Q: A tyrosine on a helix of bacterial ribosome-binding factor A sits among the side chains of a 90-residue minibinder. What makes a design better against this target?

The target sequence: MPLLKRSEQLEKSLIREINNIIYRKINDPRIKFVTITRIKVSSDLRYADIFVTIFNDKAQQIKTLKGLKSATKFIRGELGKDIKLRYVPNIKFIIDEDLERQYKLLNIITEVNEQQSNLKKDKNNE

The starting binder: SRKEKMKAIKEMIEEAKKIKSRKKMAKKILKIVKKIAKDVKSEKEEQLALMLFALVKLLEMFADEEDEDFDEFIKMALKELKERVEEIMQ

A model of the two together, with the target as the first chain:
Amino acid sequence: MPLLKRSEQLEKSLIREINNIIYRKINDPRIKFVTITRIKVSSDLRYADIFVTIFNDKAQQIKTLKGLKSATKFIRGELGKDIKLRYVPNIKFIIDEDLERQYKLLNIITEVNEQQSNLKKDKNNE
Amino acid sequence: SRKEKMKAIKEMIEEAKKIKSRKKMAKKILKIVKKIAKDVKSEKEEQLALMLFALVKLLEMFADEEDEDFDEFIKMALKELKERVEEIMQ
Repeated sequence: MPLLKRSEQLEKSLIREINNIIYRKINDPRIKFVTITRIKVSSDLRYADIFVTIFNDKAQQIKTLKGLKSATKFIRGELGKDIKLRYVPNIKFIIDEDLERQYKLLNIITEVNEQQSNLKKDKNNE
Repeated sequence: SRKEKMKAIKEMIEEAKKIKSRKKMAKKILKIVKKIAKDVKSEKEEQLALMLFALVKLLEMFADEEDEDFDEFIKMALKELKERVEEIMQ
């Protein structure tokens, strides 16, 4: 069996489970407005990079990442309660910069479409 | 006005929460993202749009899966974002 397909299913399961832990079970005031958007699990399933989006300024994002680092043992403990996860990976939290780039590309596409619509209106009003 | 824009966004989030299809919910939320992005007035508005965009991506990823826990997470995330909209409104 290719480990890549197993890692993709594990990644989706971890995205769901960690988001639920953060939203439902963590009360650290530093960990607010955080969503797990992508997870990259190593091929041996022992390590996971957890990509996050944080709804705060850069100074508060640093505090939130420190809070998430402090909560790592708790999060891994909660993941271990899921009997389907035989090995809970070591986790590291990283800002999802790829999502930010995708969002910025969407804004550019939206602006171009509006400019094209405005150009069509100008031609019709001659 | 900004207050009227944010009130409309709050209502659209509530409408999106009622949609059962994840694909249709993602489309509705993407309309909210584009509405915010069209006339961004603050960093907080841009951050709101980015967080909503994150949910669009997750809804697309989980579009065809039976997953009650995922749906609960989405509802809690949208509730939290609605509260953030209220903070932007003051």

A: That tyrosine is the target's Y103, and the site also spans target F55, Y23 and R16. All structures here are computed, and every verdict on binding is a prediction from the modelled interface. Each trial mutates the running best and is compared with it.

Q: What does the first trial, L58V+D67R, do?

A: It is strongly disfavored by the calculation. In the binder's third helix, position 58 trades target T37 for T35 and F55, and the pose shifts. Loop residue 67 loses its salt bridge to target R16, whose charge probably repels the new arginine.

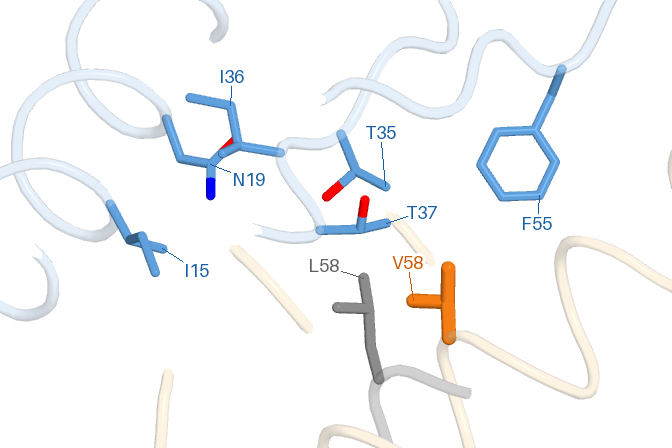
L58V near target T35, T37 and F55, with the old side chain gray, the new one orange and target residues blue. These views use one predicted model apiece and draw its polar contacts as dashes; the text follows the consensus of the predictions, so the two can differ.

Q: And L58I+F62E?

A: The modelled interface deteriorates sharply. I58 also leaves target T37 for T35. In the same helix, E62 pairs with target R16 but gives up the phenylalanine's contacts with K12 and I15. A salt bridge may be poor compensation for that nonpolar cover.

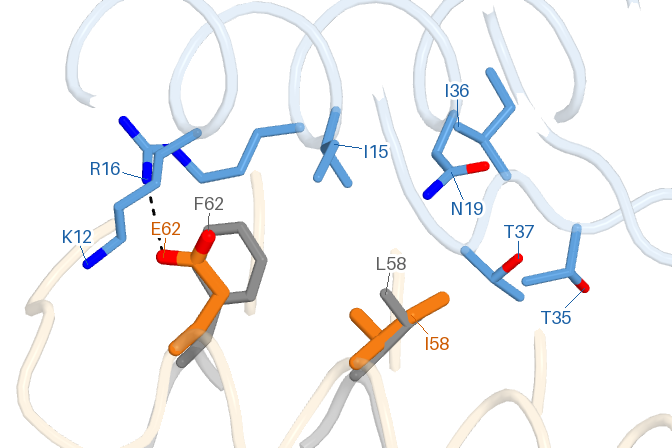
L58I+F62E with target K12, I15, R16, T35 and T37.

Q: What about F62H+M76G?

A: Affinity is expected to fall steeply. Of the phenylalanine's target partners, H62 keeps only K12. In the fourth helix, glycine removes the side chain that lay against target Y23 and R24, and may also loosen the helix.

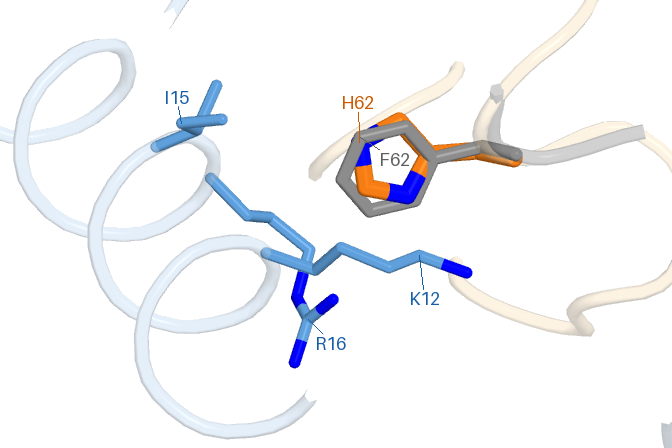
F62H beside target K12, I15 and R16.

Q: How does L30M+F62W fare?

A: Predicted binding is about unchanged. M30, in the second helix, makes firmer contact with target L106. W62 still covers target K12, I15 and R16, which suggests that a large hydrophobic ring suits this patch.

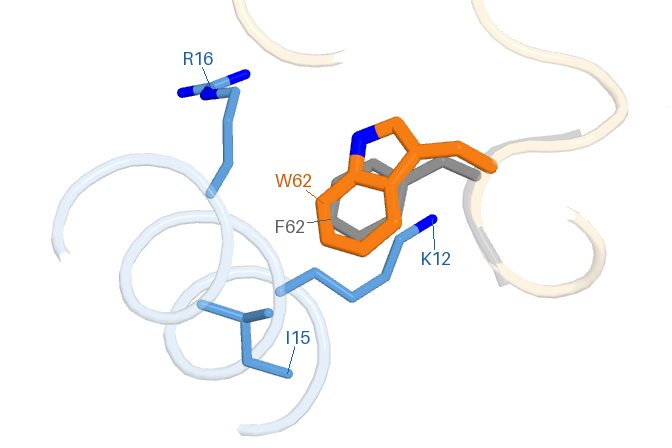
F62W beside target K12, I15 and R16.

Q: Next is A49L+E80D.

A: The pair is predicted to impair binding. L49, in the third helix, meets target Y103 as alanine did, but binder E46 loses that ring. The shorter D80, in the fourth helix, retains target F33 but no longer reaches Y23.

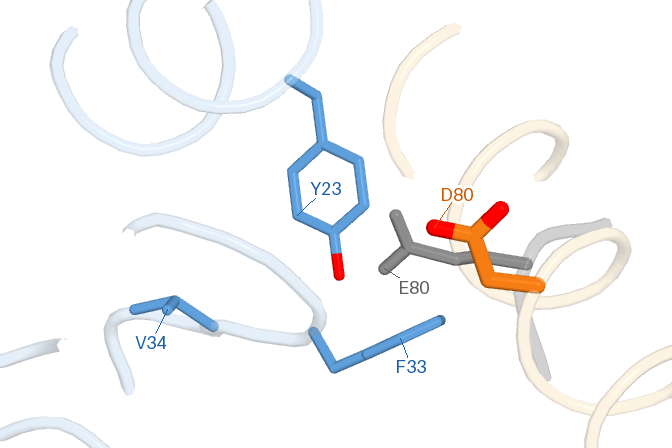
E80D with target Y23, F33 and V34.

Q: What comes of E43H+I88V?

A: The calculation shows no real preference. Position 43 has no lasting target contact either way. Near the binder's C-terminus, V88 settles against target F55 while binder L81 leaves it, perhaps an even exchange.

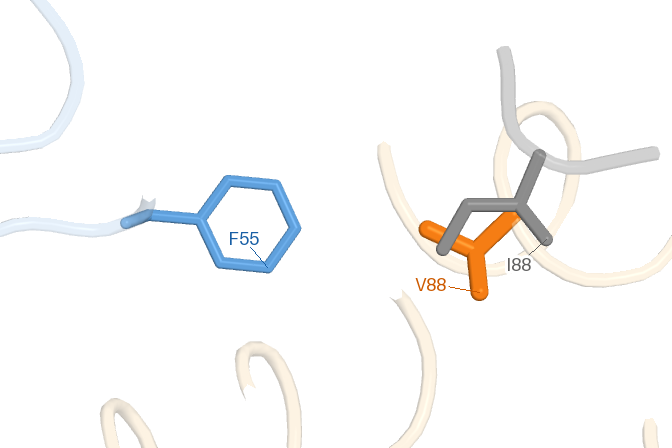
I88V next to target F55.

Q: And K57L+D69N?

A: A large loss of affinity is expected. Leucine cannot make the hydrogen bond from K57, in the third helix, to target Q102, and N69 only grazes target R24. That bond also vanishes with L30M+F62W at no net cost, so the contacts don't fully explain this.

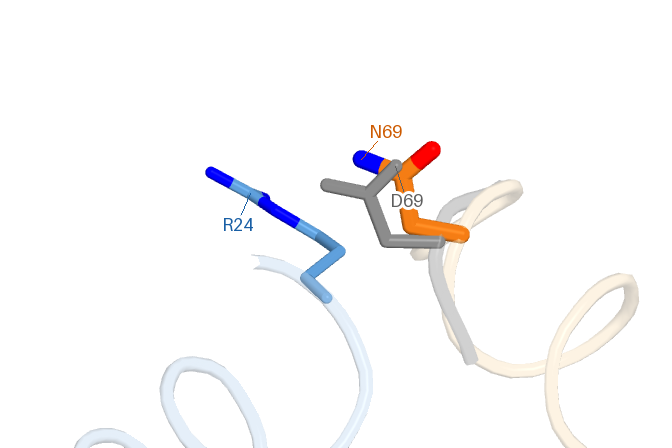
D69N near target R24, with the old binder overlaid on the new pose.

Q: What happens with L58S+R84I?

A: The calculation heavily disfavors it. Small, polar S58 loses target T37 and merely brushes I36. I84, in the fourth helix, keeps the arginine's contacts with target F33 and F55, but binder L48 and L81 lose F55. Thinner hydrophobic packing may be responsible.

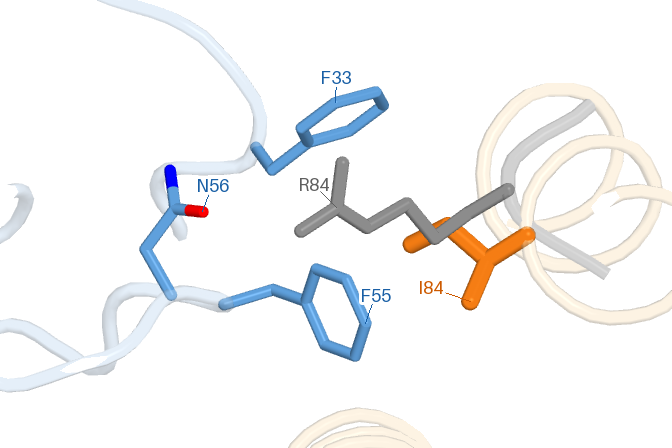
R84I with target F33, F55 and N56.

Q: How about A49L+F73Y?

A: Binding is predicted to be much weaker. L49 again touches target Y103, which binder V33 now loses. Y73, in the fourth helix, hydrogen-bonds to target T35 and the V34 backbone, but leaves N19, while binder A77 and E80 lose Y23. The new bonds apparently don't repay the lost packing.

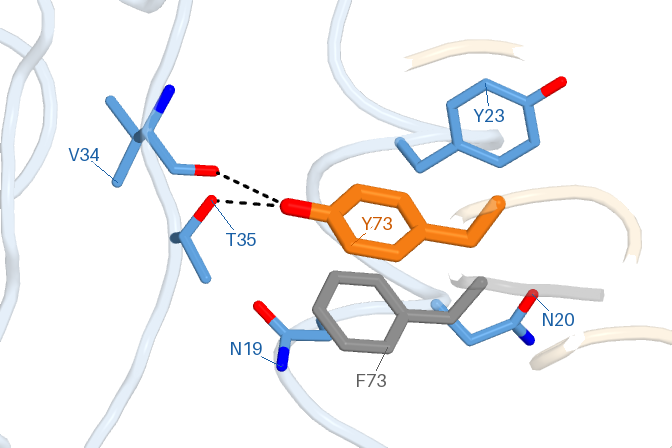
F73Y among target N19, Y23, V34 and T35.

Q: What does Q47L+L50M do in the third helix?

A: The modelled interface holds about level. L47 adds target N56 to its F55 contact, while M50 keeps target E100 and Y103 but drops T53 and L99. The gain and loss may cancel.

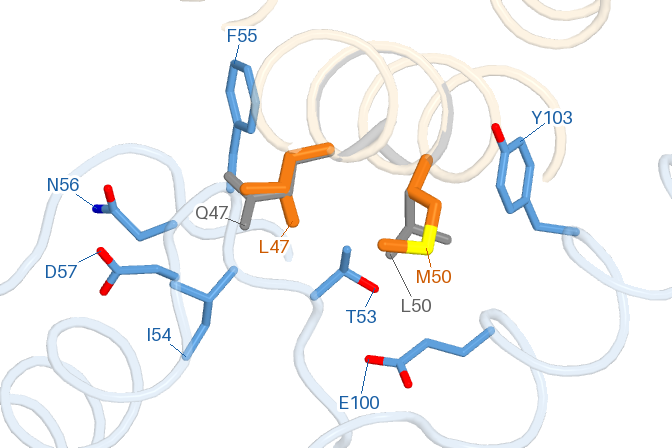
Q47L+L50M with target T53, F55, N56, E100 and Y103.

Q: And A37L+L58R?

A: This is expected to reduce affinity greatly. L37, in the second helix, spreads over target Y103, L106, N107 and T110. R58 hydrogen-bonds to target N19 but leaves T37, and binder Q47 and L48 lose F55. Every replacement of L58 has accompanied a steep predicted loss, though never alone.

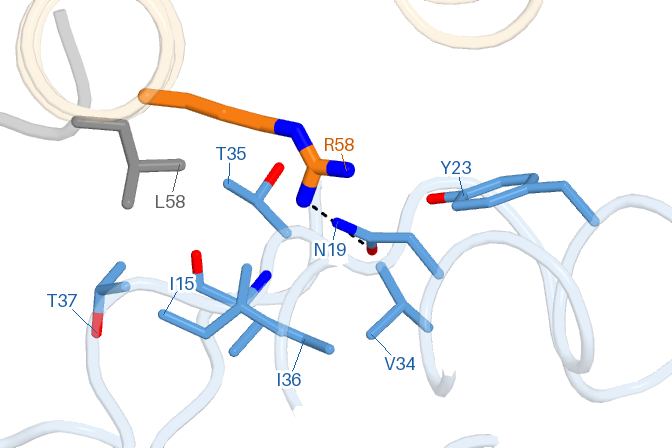
L58R with target N19, T35 and T37.

Q: Where does A37K+A77K lead?

A: It is favored by the calculation and becomes the running best. Where alanine hardly reached, K37 lies along target Y103 and L106 and hydrogen-bonds to N107 and the Y103 backbone. K77, in the fourth helix, swaps target Y23 for hydrogen bonds to T35 and the V34 backbone. Lysine's greasy stem and polar tip plausibly suit such mixed surfaces.

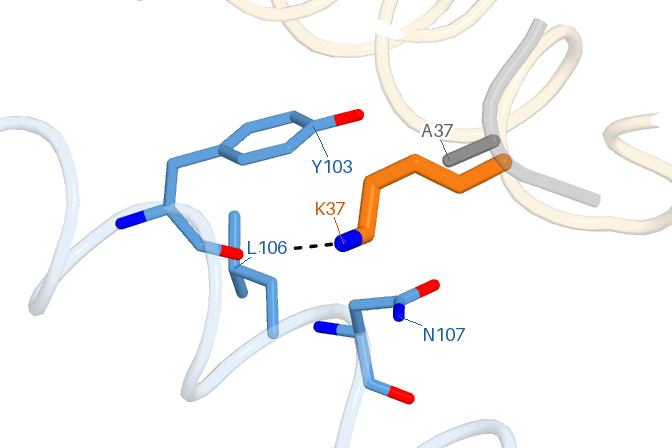
A37K beside target Y103, L106 and N107.

Q: With both lysines carried forward, what about L48M+K77V?

A: Expected affinity stays about the same. Position 48 only skims target F55 either way. V77 gives up the lysine's hydrogen bonds and rests against target Y23, hinting that K37 matters more than K77.

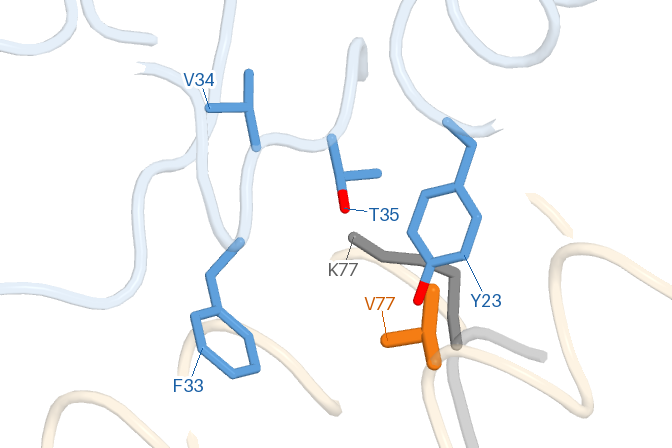
K77V with target Y23, V34 and T35.

Q: And K37Y+L48F?

A: The modelled interface deteriorates, although F48 now sits against target F55. Y37 still bonds to target N107 but loses L106 and the Y103 backbone, and binder E46 loses its own hydrogen bond to Y103. A rigid ring may fit less well than flexible lysine.

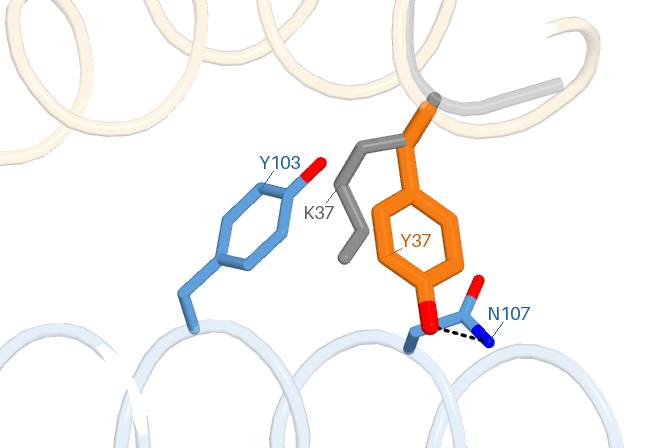
K37Y near target Y103 and N107, with the old binder overlaid on the new pose.

Q: What follows from Q47R+D69E?

A: It is predicted to improve binding, and both mutations join the running best. Glutamine bonded to the backbone of target N56. R47 instead bonds to the backbones of I54 and F55, stays against F55 and forms a salt bridge with target E100. E69 makes no steady contact, so arginine is the likelier cause, though it is not tested alone.

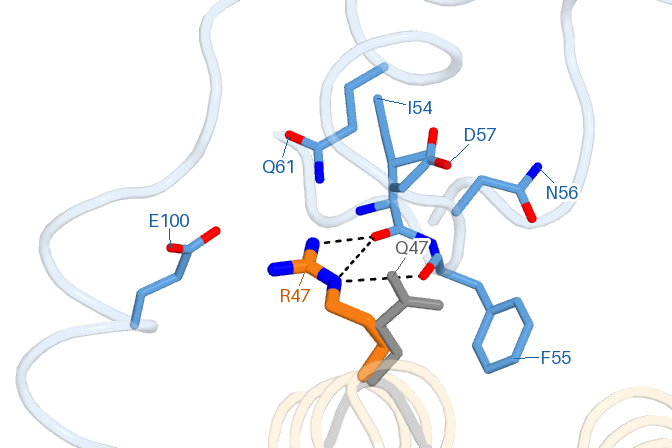
Q47R with target I54, F55, N56 and E100.

Q: How does D67E+E72K compare?

A: Little changes in predicted binding. E67 touches target R16 but loses the salt bridge. K72, in the fourth helix, drops the bridge to target R24, yet binder E69 takes it over, which may cushion the change.

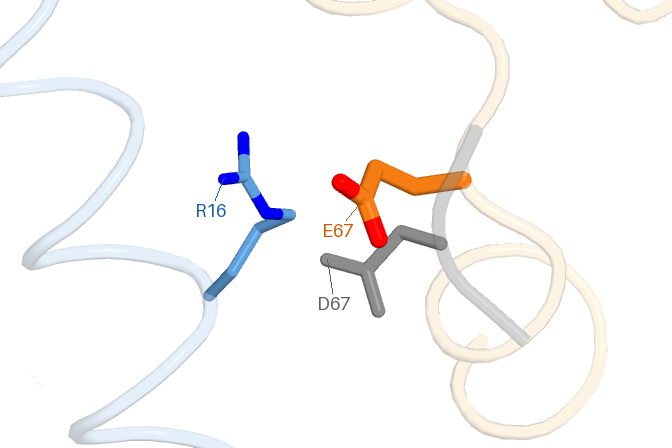
D67E next to target R16.

Q: And A54Y+D67E?

A: The calculation disfavors it by a wide margin. E67 keeps the bridge to target R16 here. In the third helix, Y54 replaces a glancing alanine with a ring touching target T35, T37, T53, F55 and L99, and bonds to the I36 backbone. But binder R47 loses its backbone bonds and L50 loses target T53, so the ring probably crowds the interface.

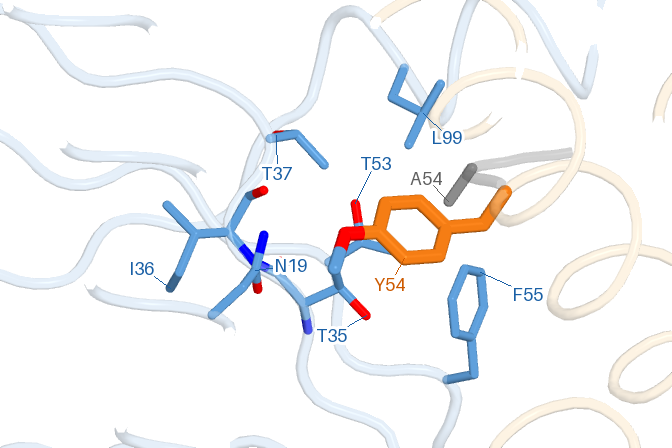
A54Y among target T35, I36, T37, T53, F55 and L99.

Q: What about K37L+E46A?

A: It is expected to reduce affinity. L37 stays against target Y103 but cannot hydrogen-bond to its backbone. A46, in the third helix, loses the glutamate's side-chain contacts with Y103, leaving a bond from its own backbone. Either loss could matter.

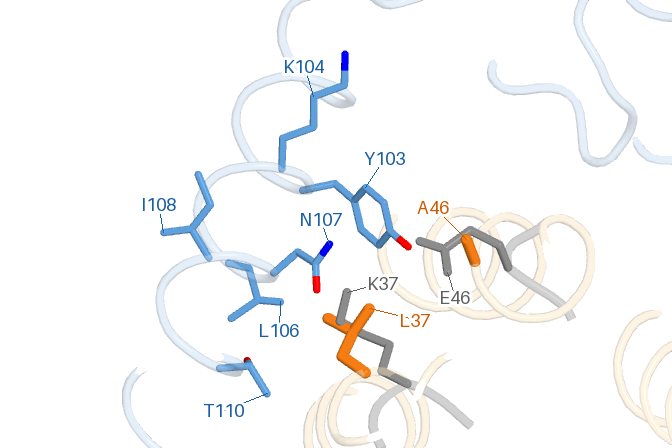
K37L+E46A with target Y103, L106 and N107.

Q: And L50D+M76N?

A: The modelled interface deteriorates severely. D50 abandons target T53, E100 and Y103 for L99, and binder K37 and E46 lose their bonds to Y103. N76 adds a hydrogen bond to target Y23. A negative charge in a largely nonpolar spot near E100 is the likelier problem.

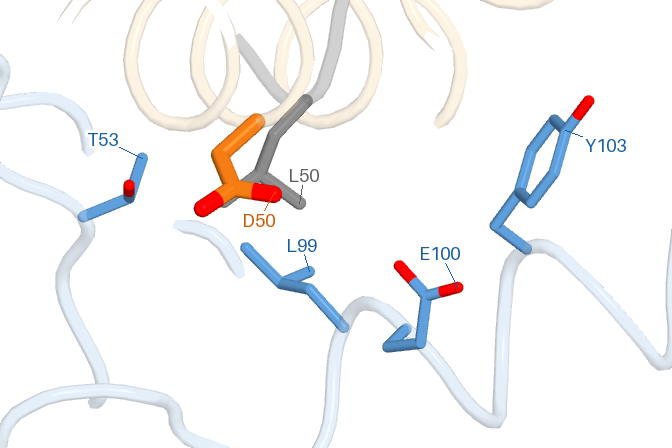
L50D with target T53, L99, E100 and Y103.

Q: Which design is best overall?

A: The one carrying A37K+Q47R+D69E+A77K. It has a confidently modelled interface and is predicted to bind far better than the start.

Its sequence: SRKEKMKAIKEMIEEAKKIKSRKKMAKKILKIVKKIKKDVKSEKEERLALMLFALVKLLEMFADEEDEEFDEFIKMKLKELKERVEEIMQ

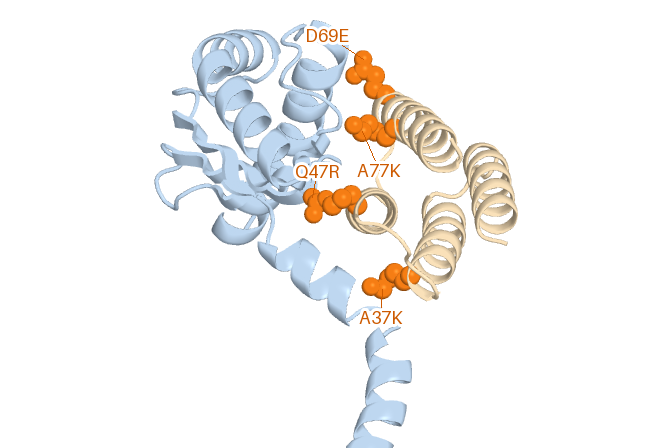
The final complex, with the target pale blue, the binder pale orange and side chains that differ from the start as orange spheres.

Q: What does this target want from a binder?

A: Mutations come in pairs, so single preferences are inferred. Around target Y103, the predictions favor lysine at binder position 37, glutamate at 46 and a hydrophobic side chain at 50, with the untested F53 alongside. They favor arginine at 47, linking the backbone around target F55 to E100.

At target K12, I15 and R16, they favor a large hydrophobic ring at binder position 62, with acidic residues nearby. They also support keeping binder K57, L58, F73 and M76, while 77 accepts lysine or valine.

They disfavor bulk at 54 and possibly 49, negative charge at 50 or 62, positive charge at 67, and new contacts that displace existing ones around target Y103 and F55.